The target is a PilT protein domain protein from Geodermatophilaceae.

Target sequence: MRVLLDTHALVWAATTPERLGSGADVLADADVRLVSAVSIWELAIKQHLGKLSVGSDVRVWTRRVTSELVLDHLPVTADHAAAVEHLPDVHRDPFDRLLVAQAVAEGAVLLTADDRLTAYGDVVRLVG

Starting minibinder sequence: MTKEELLKAMRELKEKIGELDADTLMAKFFQLMNEVEKNYPDDPEVIAEFNELNEAVVKALMQ

Structure prediction before any mutation:
Amino acid sequence: MRVLLDTHALVWAATTPERLGSGADVLADADVRLVSAVSIWELAIKQHLGKLSVGSDVRVWTRRVTSELVLDHLPVTADHAAAVEHLPDVHRDPFDRLLVAQAVAEGAVLLTADDRLTAYGDVVRLVG
Amino acid sequence: MTKEELLKAMRELKEKIGELDADTLMAKFFQLMNEVEKNYPDDPEVIAEFNELNEAVVKALMQ
Repeated sequence: MRVLLDTHALVWAATTPERLGSGADVLADADVRLVSAVSIWELAIKQHLGKLSVGSDVRVWTRRVTSELVLDHLPVTADHAAAVEHLPDVHRDPFDRLLVAQAVAEGAVLLTADDRLTAYGDVVRLVG
Repeated sequence: MTKEELLKAMRELKEKIGELDADTLMAKFFQLMNEVEKNYPDDPEVIAEFNELNEAVVKALMQ
């Protein structure tokens, strides 16, 4: 199974994996574990604004966590961008919409702590 | 794309922020981010222009 981590799921996986609940097993058993440029960008924004801190420079932190957790970096491709057109109008957060589109395009399950995203259906798995 | 083309594209996107919906803005922004990271990761002029674009895009999306 291919999984895509959102920002909170990534931080929990790196710092307090018990907070993932059953999501920790899903992550450990996955064939591919993806982390999106969207989530890294969101992390950088929130850390700059003081809303979240990982205790170090985000690029340095991300490289370490990617190595430790055996994650694959997922850039935003033209196919990912186009996939947004087919998403239902469930909510308006463009960060989350692009993550869901990436999960659909990649045949991955998006692991998220945000229960509002479960409205997108089985492409989303709630953790935490 | 060339350095000059990339700098021009970043400036043009920054000027069009108010005309684009959020999904389109994000898509275009990440395409330019990919170019910076792939081809100009250590170029100070590209990085400075990208940082200005980044701040403008964040402001537009976080309203």

Every structure and binding outcome here is a computed prediction; none is a measurement.

## Round 1: Val58Ala

We begin on the binder's third helix, where Val58 rests against the target's Trp41 and Ile45. Carrying Val58Ala, the binder is probably a stronger binder than the starting design, and it becomes the parent sequence.

Alanine still reaches both residues, so a smaller side chain may let the helix settle more comfortably. Elsewhere, the binder's Gln31 and Asn34 trade hydrogen bonds to the target's Val76 backbone for packing along that loop.

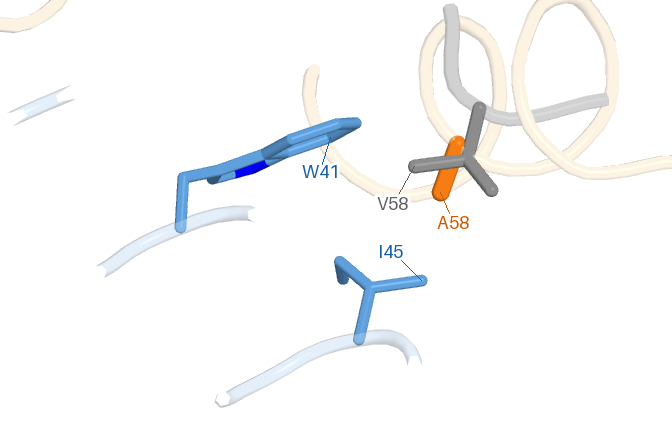
Val58Ala beside the target's Trp41 and Ile45, with the old side chain gray, the new one orange and target residues blue. These views use one predicted model apiece and draw its polar contacts as dashes; the text counts only contacts that most of the models share.

## Round 2: Ala58Leu

Ala58Leu puts a larger side chain at that same spot against Trp41 and Ile45. Against the target, this variant is predicted to perform far worse than the parent sequence.

No reliable bound arrangement emerges. Leucine suits a greasy surface chemically, so the likely trouble is fitting its forked end between the helices.

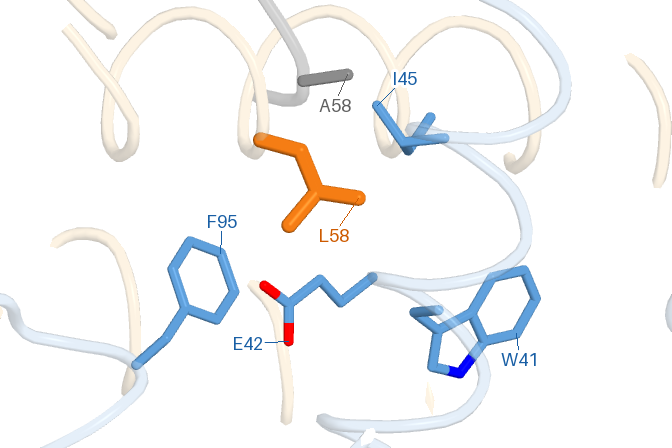
Ala58Leu with the target's Trp41, Glu42, Ile45 and Phe95.

## Round 3: Met33Trp

On the binder's second helix, Met33 leans on the target's Trp41. So here's the deal with Met33Trp: it is predicted to bind worse, and we keep methionine.

The new tryptophan touches Trp41 too, but the binder's Gln31 and Asn34 lose their packing on the target's Pro75-to-Thr77 loop, although Asn34 recovers a hydrogen bond. The rigid ring may nudge the helix out of position.

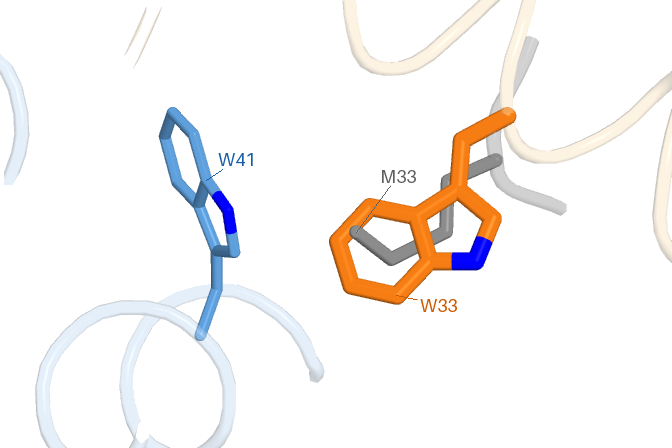
Met33Trp next to the target's Trp41.

## Round 4: Gln31Ile

The binder's Gln31, also on the second helix, lies against the target's Val76 and Thr77 and hydrogen-bonds to the Ala78 backbone. On this prediction, Gln31Ile would make binding stronger, so it joins the parent sequence.

Isoleucine keeps the packing without the hydrogen bond, while the binder's Met33 slips off Trp41. An exposed hydrogen bond competes with water, and nonpolar cover for this loop is plausibly worth more.

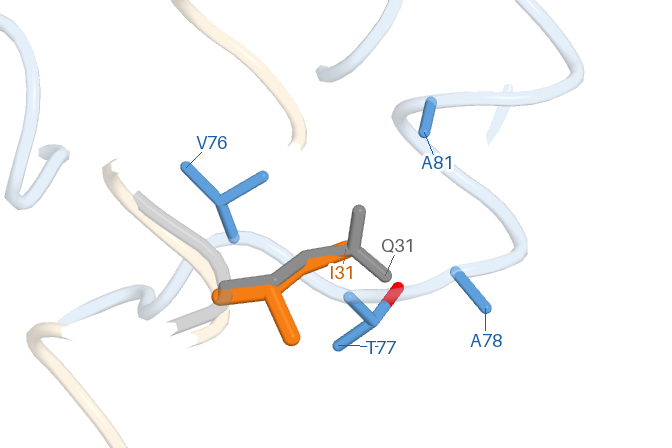
Gln31Ile with the target's Val76, Thr77, Ala78 and Ala81.

## Round 5: Met26Leu + Ala27Val + Ile31Leu

These mutations run along the binder's second helix. Met26 sits against the target's Pro94, Phe95 and Leu98, Ala27 against Ala81, and Ile31 against Val76 and Thr77. With all three, the binder is expected to bind more tightly, and we carry them forward.

Leu26 and Val27 keep the same partners, Leu31 holds only Thr77, and the binder's Met33 returns to Trp41. A snugger hydrophobic fit could explain the gain, but we cannot credit any one mutation.

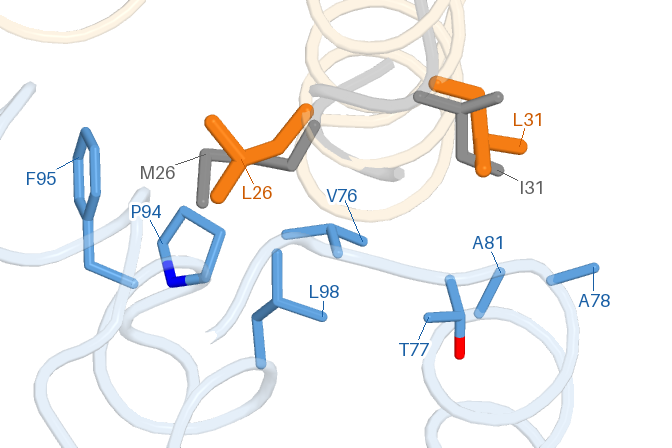
Met26Leu and Ile31Leu with the target's Val76, Thr77, Ala78, Ala81, Pro94, Phe95 and Leu98.

## Round 6: Ala22Gly + Phe30Met + Asn54Ala

The binder's Ala22 touches the target's Pro94, Phe30 spans Ala37, Val38, Trp41, Val76 and Leu98, and Asn54, on the third helix, hydrogen-bonds to Trp41. The computed verdict on Ala22Gly + Phe30Met + Asn54Ala is inconsequential, so the parent sequence stands.

Gly22 and Ala54 only graze their partners, and Met30 lets go of Trp41 and Leu98. However, the binder's Leu26 and Leu61 now reach Trp41, and Val27 reaches Leu98. Losses and gains may cancel.

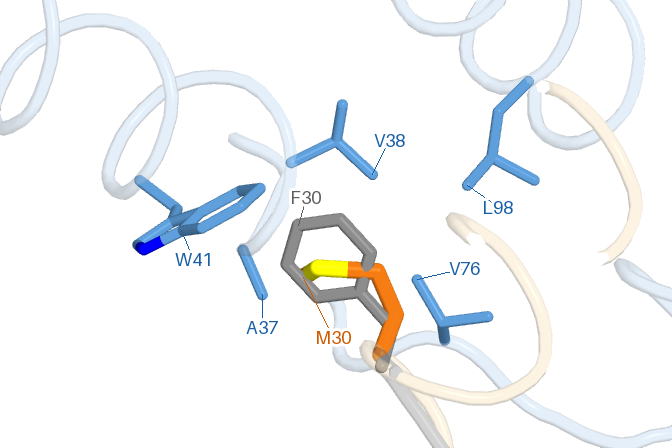
Phe30Met among the target's Ala37, Val38, Trp41, Val76 and Leu98.

## Round 7: Met62Gly

Near the binder's C-terminus, Met62 lies across the target's Trp41, Ile45, Lys46 and Phe95, with its backbone hydrogen-bonded to Lys51. Carrying Met62Gly, the binder is probably a weaker binder than the parent sequence, so methionine stays.

Glycine makes no lasting contact, and the binder's Val57 loses Trp41. Its Gln63 moves onto Trp41 and Phe95, but a polar side chain is presumably a poor substitute there.

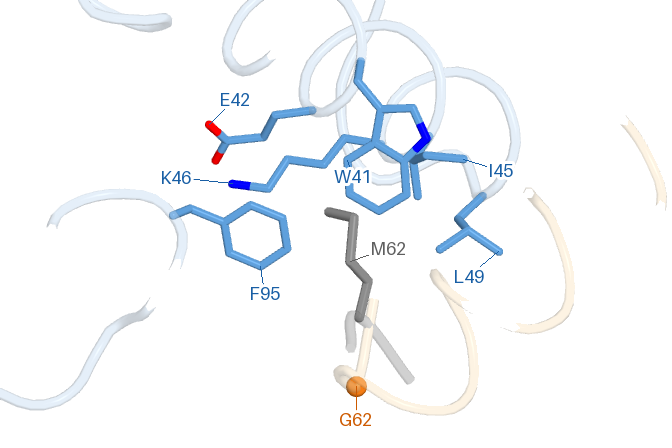
Met62Gly with the target's Trp41, Glu42, Ile45, Lys46, Leu49 and Phe95.

## Round 8: Ala58Val

Ala58Val restores the binder's original residue where alanine meets the target's Trp41 and Ile45. Against the target, this variant is predicted to perform on par with the parent sequence, and we retain alanine.

Valine touches the same pair, while the binder's Phe30 loses Ala37. Alanine's advantage in round 1 therefore seems to depend on the surrounding sequence; the contacts do not show why.

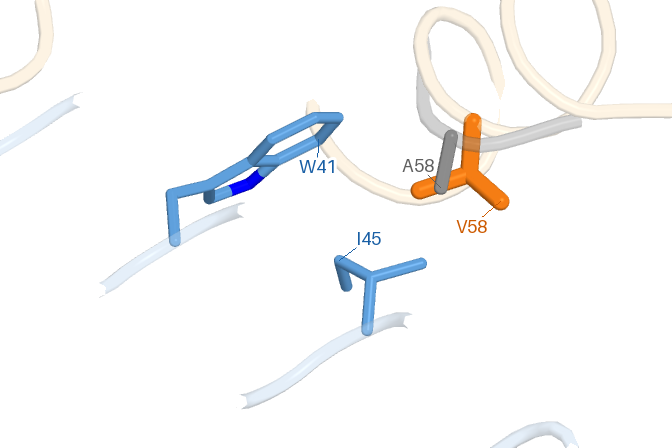
Ala58Val against the target's Trp41 and Ile45.

## Round 9: Leu26Lys + Phe30Val + Met33Leu

Back on the binder's second helix, Leu26 meets the target's Pro94, Phe95 and Leu98, Phe30 fills the patch around Val38 and Trp41, and Met33 touches Trp41. Here's the deal with Leu26Lys + Phe30Val + Met33Leu: predicted binding is far worse, and all three are dropped.

The model cannot place this binder with confidence. Burying a charge at 26 and leaving a gap at 30 are both plausible causes, which this round cannot separate.

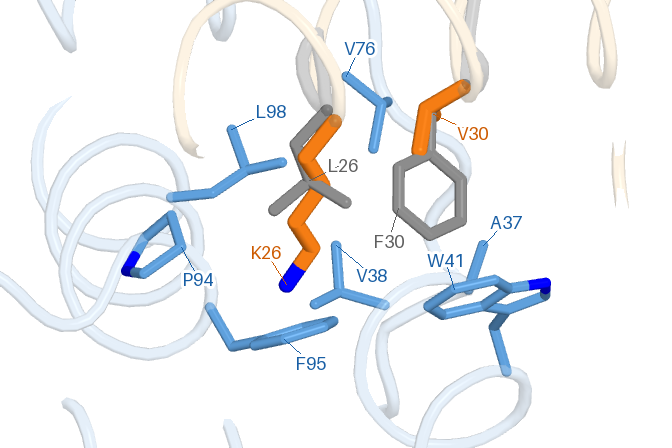
Phe30Val and Leu26Lys laid onto the earlier design's pose, with the target's Ala37, Val38, Trp41, Val76, Pro94, Phe95 and Leu98.

## Round 10: Asp23Asn + Asn54Phe + Ala58Thr

The binder's Asp23 touches the target's Val84 and forms a salt bridge with Arg97. Asn54 hydrogen-bonds to Trp41, and Ala58 sits against Trp41 and Ile45. On this prediction, Asp23Asn + Asn54Phe + Ala58Thr would make binding far weaker, so the parent sequence is unchanged.

There is no dependable complex to inspect. Asparagine lacks the charge for a salt bridge, phenylalanine cannot keep the hydrogen bond, and threonine brings a hydroxyl to a nonpolar spot. Any of these might contribute.

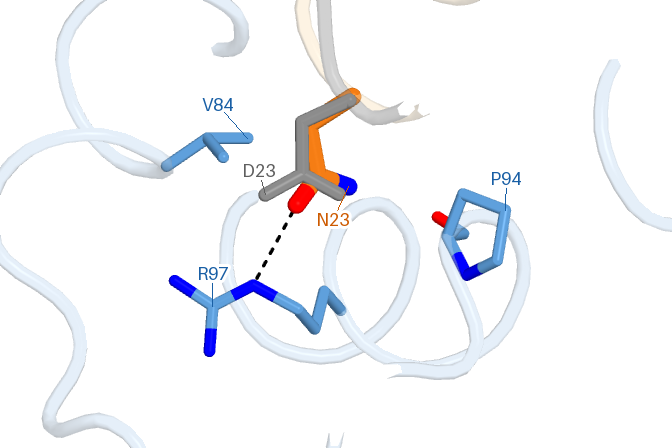
Asp23Asn with the target's Val84, Pro94 and Arg97.

## Round 11: Leu26Phe

Leu26Phe places an aromatic ring where the binder's leucine nestles against the target's Pro94, Phe95 and Leu98. With this mutation, the binder is expected to bind far less tightly, and leucine remains.

Phenylalanine actually reaches further, adding Val38 and Trp41, while the binder's Leu61 loses Phe95. Touching more residues need not mean fitting better: the ring probably crowds a site that accommodates leucine or methionine.

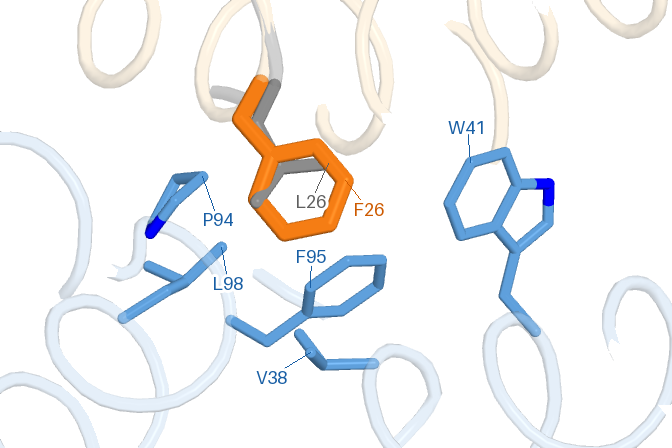
Leu26Phe among the target's Val38, Trp41, Pro94, Phe95 and Leu98.

## Round 12: Ala58Glu

Next, Ala58Glu brings a charge to the binder's contact with the target's Trp41 and Ile45. The computed verdict is detrimental, and we leave it behind.

Glutamate still lies against both residues, and the binder's Asn34 gains Pro75 while Met62 loses Lys46. Its slender stem may fit where leucine seemingly could not, but holding a carboxylate beside nonpolar groups probably carries a cost.

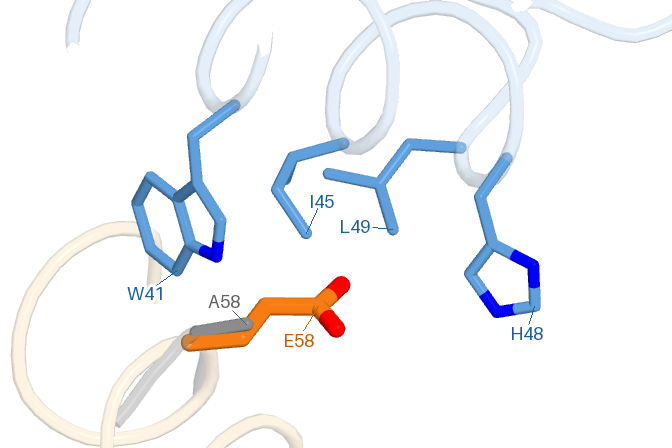
Ala58Glu with the target's Trp41, Ile45, His48 and Leu49.

## Round 13: Ala22Asp + Phe30Met + Asn51Gly

The binder's Ala22 touches the target's Pro94, and Phe30 covers Ala37, Val38, Trp41, Val76 and Leu98. Its Asn51, on the third helix, has no persistent target contact. Carrying Ala22Asp + Phe30Met + Asn51Gly, the binder is probably stronger, and this becomes the parent sequence.

Asp22 stays on Pro94, and Gly51 makes no steady contact. As in round 6, Met30 releases Trp41 and Leu98, while the binder's Leu26 and Leu61 pick up Trp41 and Val27 picks up Leu98. This time the mutations spare Asn54 and leave a side chain at 22, which may let the repacking pay off. No single mutation is isolated, though.

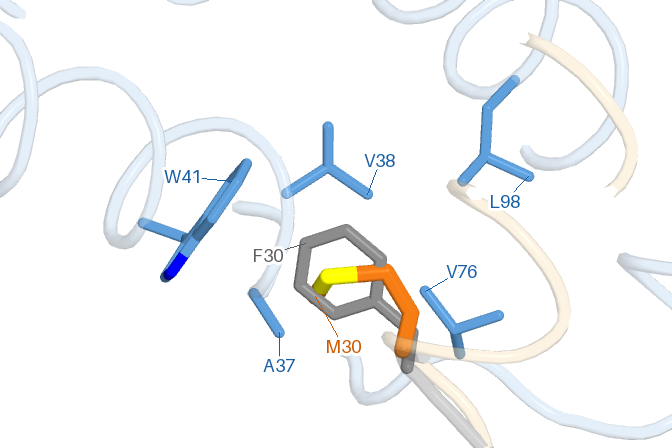
Phe30Met beside the target's Ala37, Val38, Trp41, Val76 and Leu98.

## Round 14: Asp22Val + Phe29Tyr + Ala58Asp

Here the binder's Asp22 rests on the target's Pro94, Phe29 on Trp41, and Ala58 on Trp41 and Ile45. Against the target, Asp22Val + Phe29Tyr + Ala58Asp is predicted to perform far worse than the parent sequence, which we keep.

The binder's placement becomes uncertain. Given round 12, a carboxylate at 58 is a reasonable suspect, although the other mutations may share the blame.

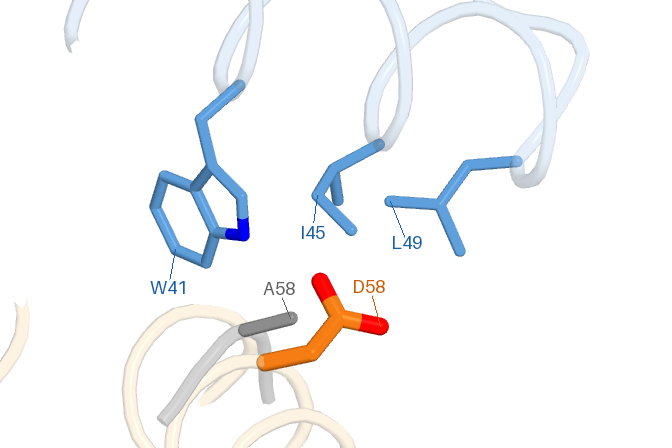
Ala58Asp laid onto the earlier design's pose, with the target's Trp41, Ile45 and Leu49.

## Round 15: Leu26Lys

Now Leu26Lys appears alone, replacing a binder leucine surrounded by the target's Trp41, Pro94, Phe95 and Leu98. The deal with this variant is that it is predicted to bind far worse, so it goes no further.

No convincing complex forms in the model. Lysine would probably have to shed water to enter this hydrophobic site, a penalty that could also account for round 9.

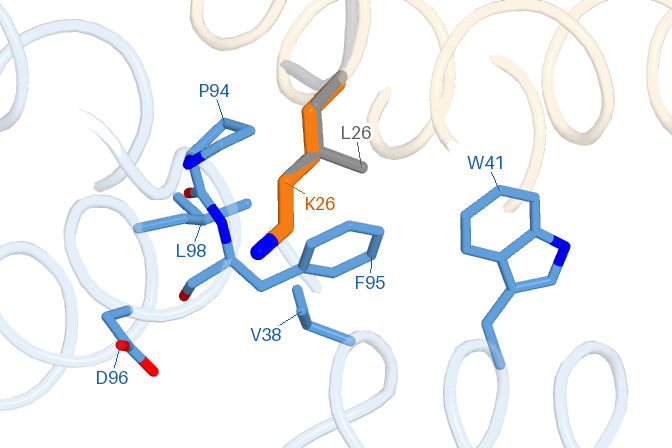
Leu26Lys laid onto the earlier design's pose, with the target's Val38, Trp41, Pro94, Phe95, Asp96 and Leu98.

## Round 16: Asp23Lys + Asn34Ser + Ala58Gly

The binder's Asp23 touches the target's Val84 and pairs with Arg97. Asn34 lies on Pro75 and hydrogen-bonds to the Val76 backbone, and Ala58 meets Trp41 and Ile45. On this prediction, Asp23Lys + Asn34Ser + Ala58Gly would make binding far weaker, and none is kept.

We get no trustworthy pose. Lysine may repel Arg97, serine may fall short of the loop, and glycine removes packing and can loosen a helix. Their separate effects are unknown.

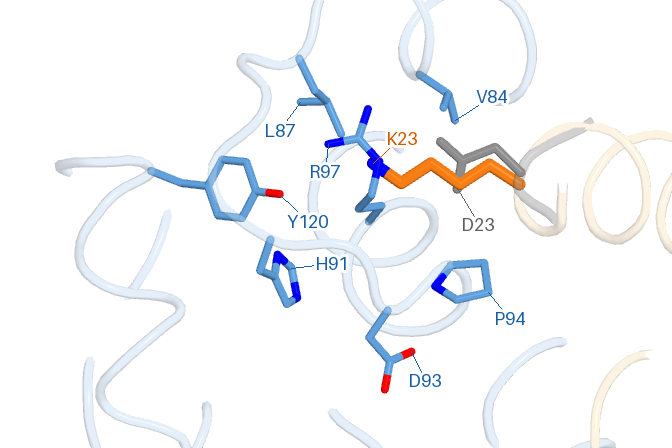
Asp23Lys laid onto the earlier design's pose, with the target's Val84, Leu87, His91, Asp93, Pro94, Arg97 and Tyr120.

## Round 17: Asp23His + Leu31Val + Met62Gln

The binder's Asp23 forms its salt bridge with the target's Arg97, and Leu31 covers Val76 and Thr77. Met62 spans Trp41, Glu42, Ile45 and Phe95, with a backbone hydrogen bond to Lys51. With Asp23His + Leu31Val + Met62Gln, the binder is expected to bind far less tightly, so the parent sequence holds.

Again, the model settles on no clear arrangement. Losing the negative charge, shortening the loop contact and making position 62 polar could each matter.

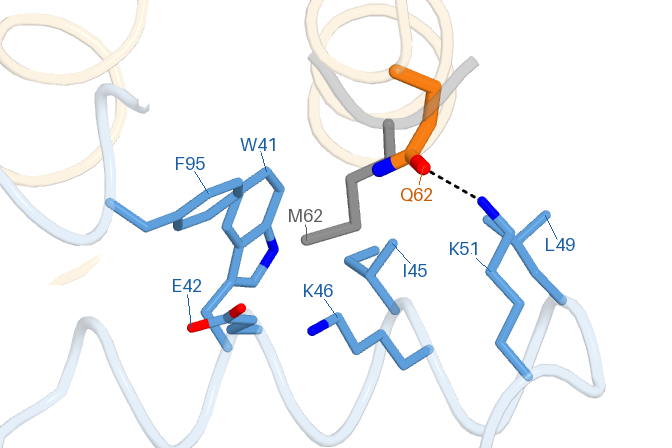
Met62Gln with the target's Trp41, Glu42, Ile45, Lys46, Leu49, Lys51 and Phe95.

## What this target wants

The best design comes from round 13 and carries Ala22Asp + Met26Leu + Ala27Val + Phe30Met + Gln31Leu + Asn51Gly + Val58Ala. It is predicted to bind far better than the starting design, with a confidently modelled interface.

Final sequence: MTKEELLKAMRELKEKIGELDDDTLLVKFMLLMNEVEKNYPDDPEVIAEFGELNEAVAKALMQ

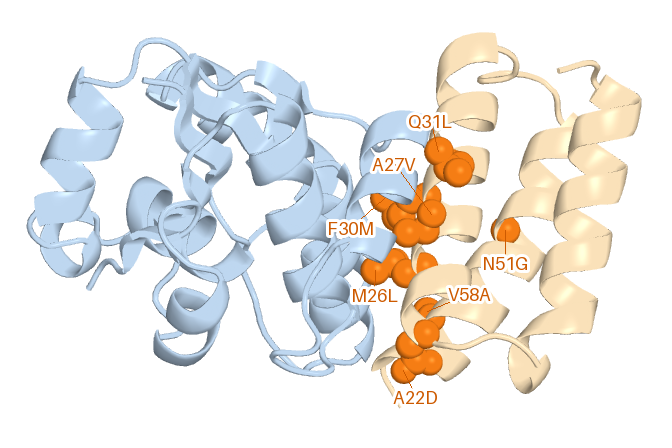
The final complex, with the target pale blue, the binder pale orange and side chains that differ from the start as orange spheres.

The predictions favor two binder helices closing around the target's Trp41 and the neighboring Pro94, Phe95 and Leu98. Binder position 26 does well with a medium aliphatic residue such as leucine, and 62 with methionine's long nonpolar reach. Position 58 prefers alanine or valine, and 33 prefers methionine to tryptophan. Position 30 accepts phenylalanine or methionine, while leucine or isoleucine at 31 covers the target's loop at Val76 and Thr77. The binder's Val27, Phe29, Val57 and Leu61 complete the hydrophobic face.

Around that face, the favored design retains the binder's Asp23 against Arg97, Asn34 against the Val76 backbone and Asn54 against Trp41. Every variant lacking Asp23 fares far worse in prediction, but these polar positions change only alongside others, so their individual worth is uncertain.

Above all, the predictions argue against lysine or phenylalanine at binder position 26, leucine or a negative charge at 58, and removing the side chain at 62. They favor nonpolar side chains sized to the space available.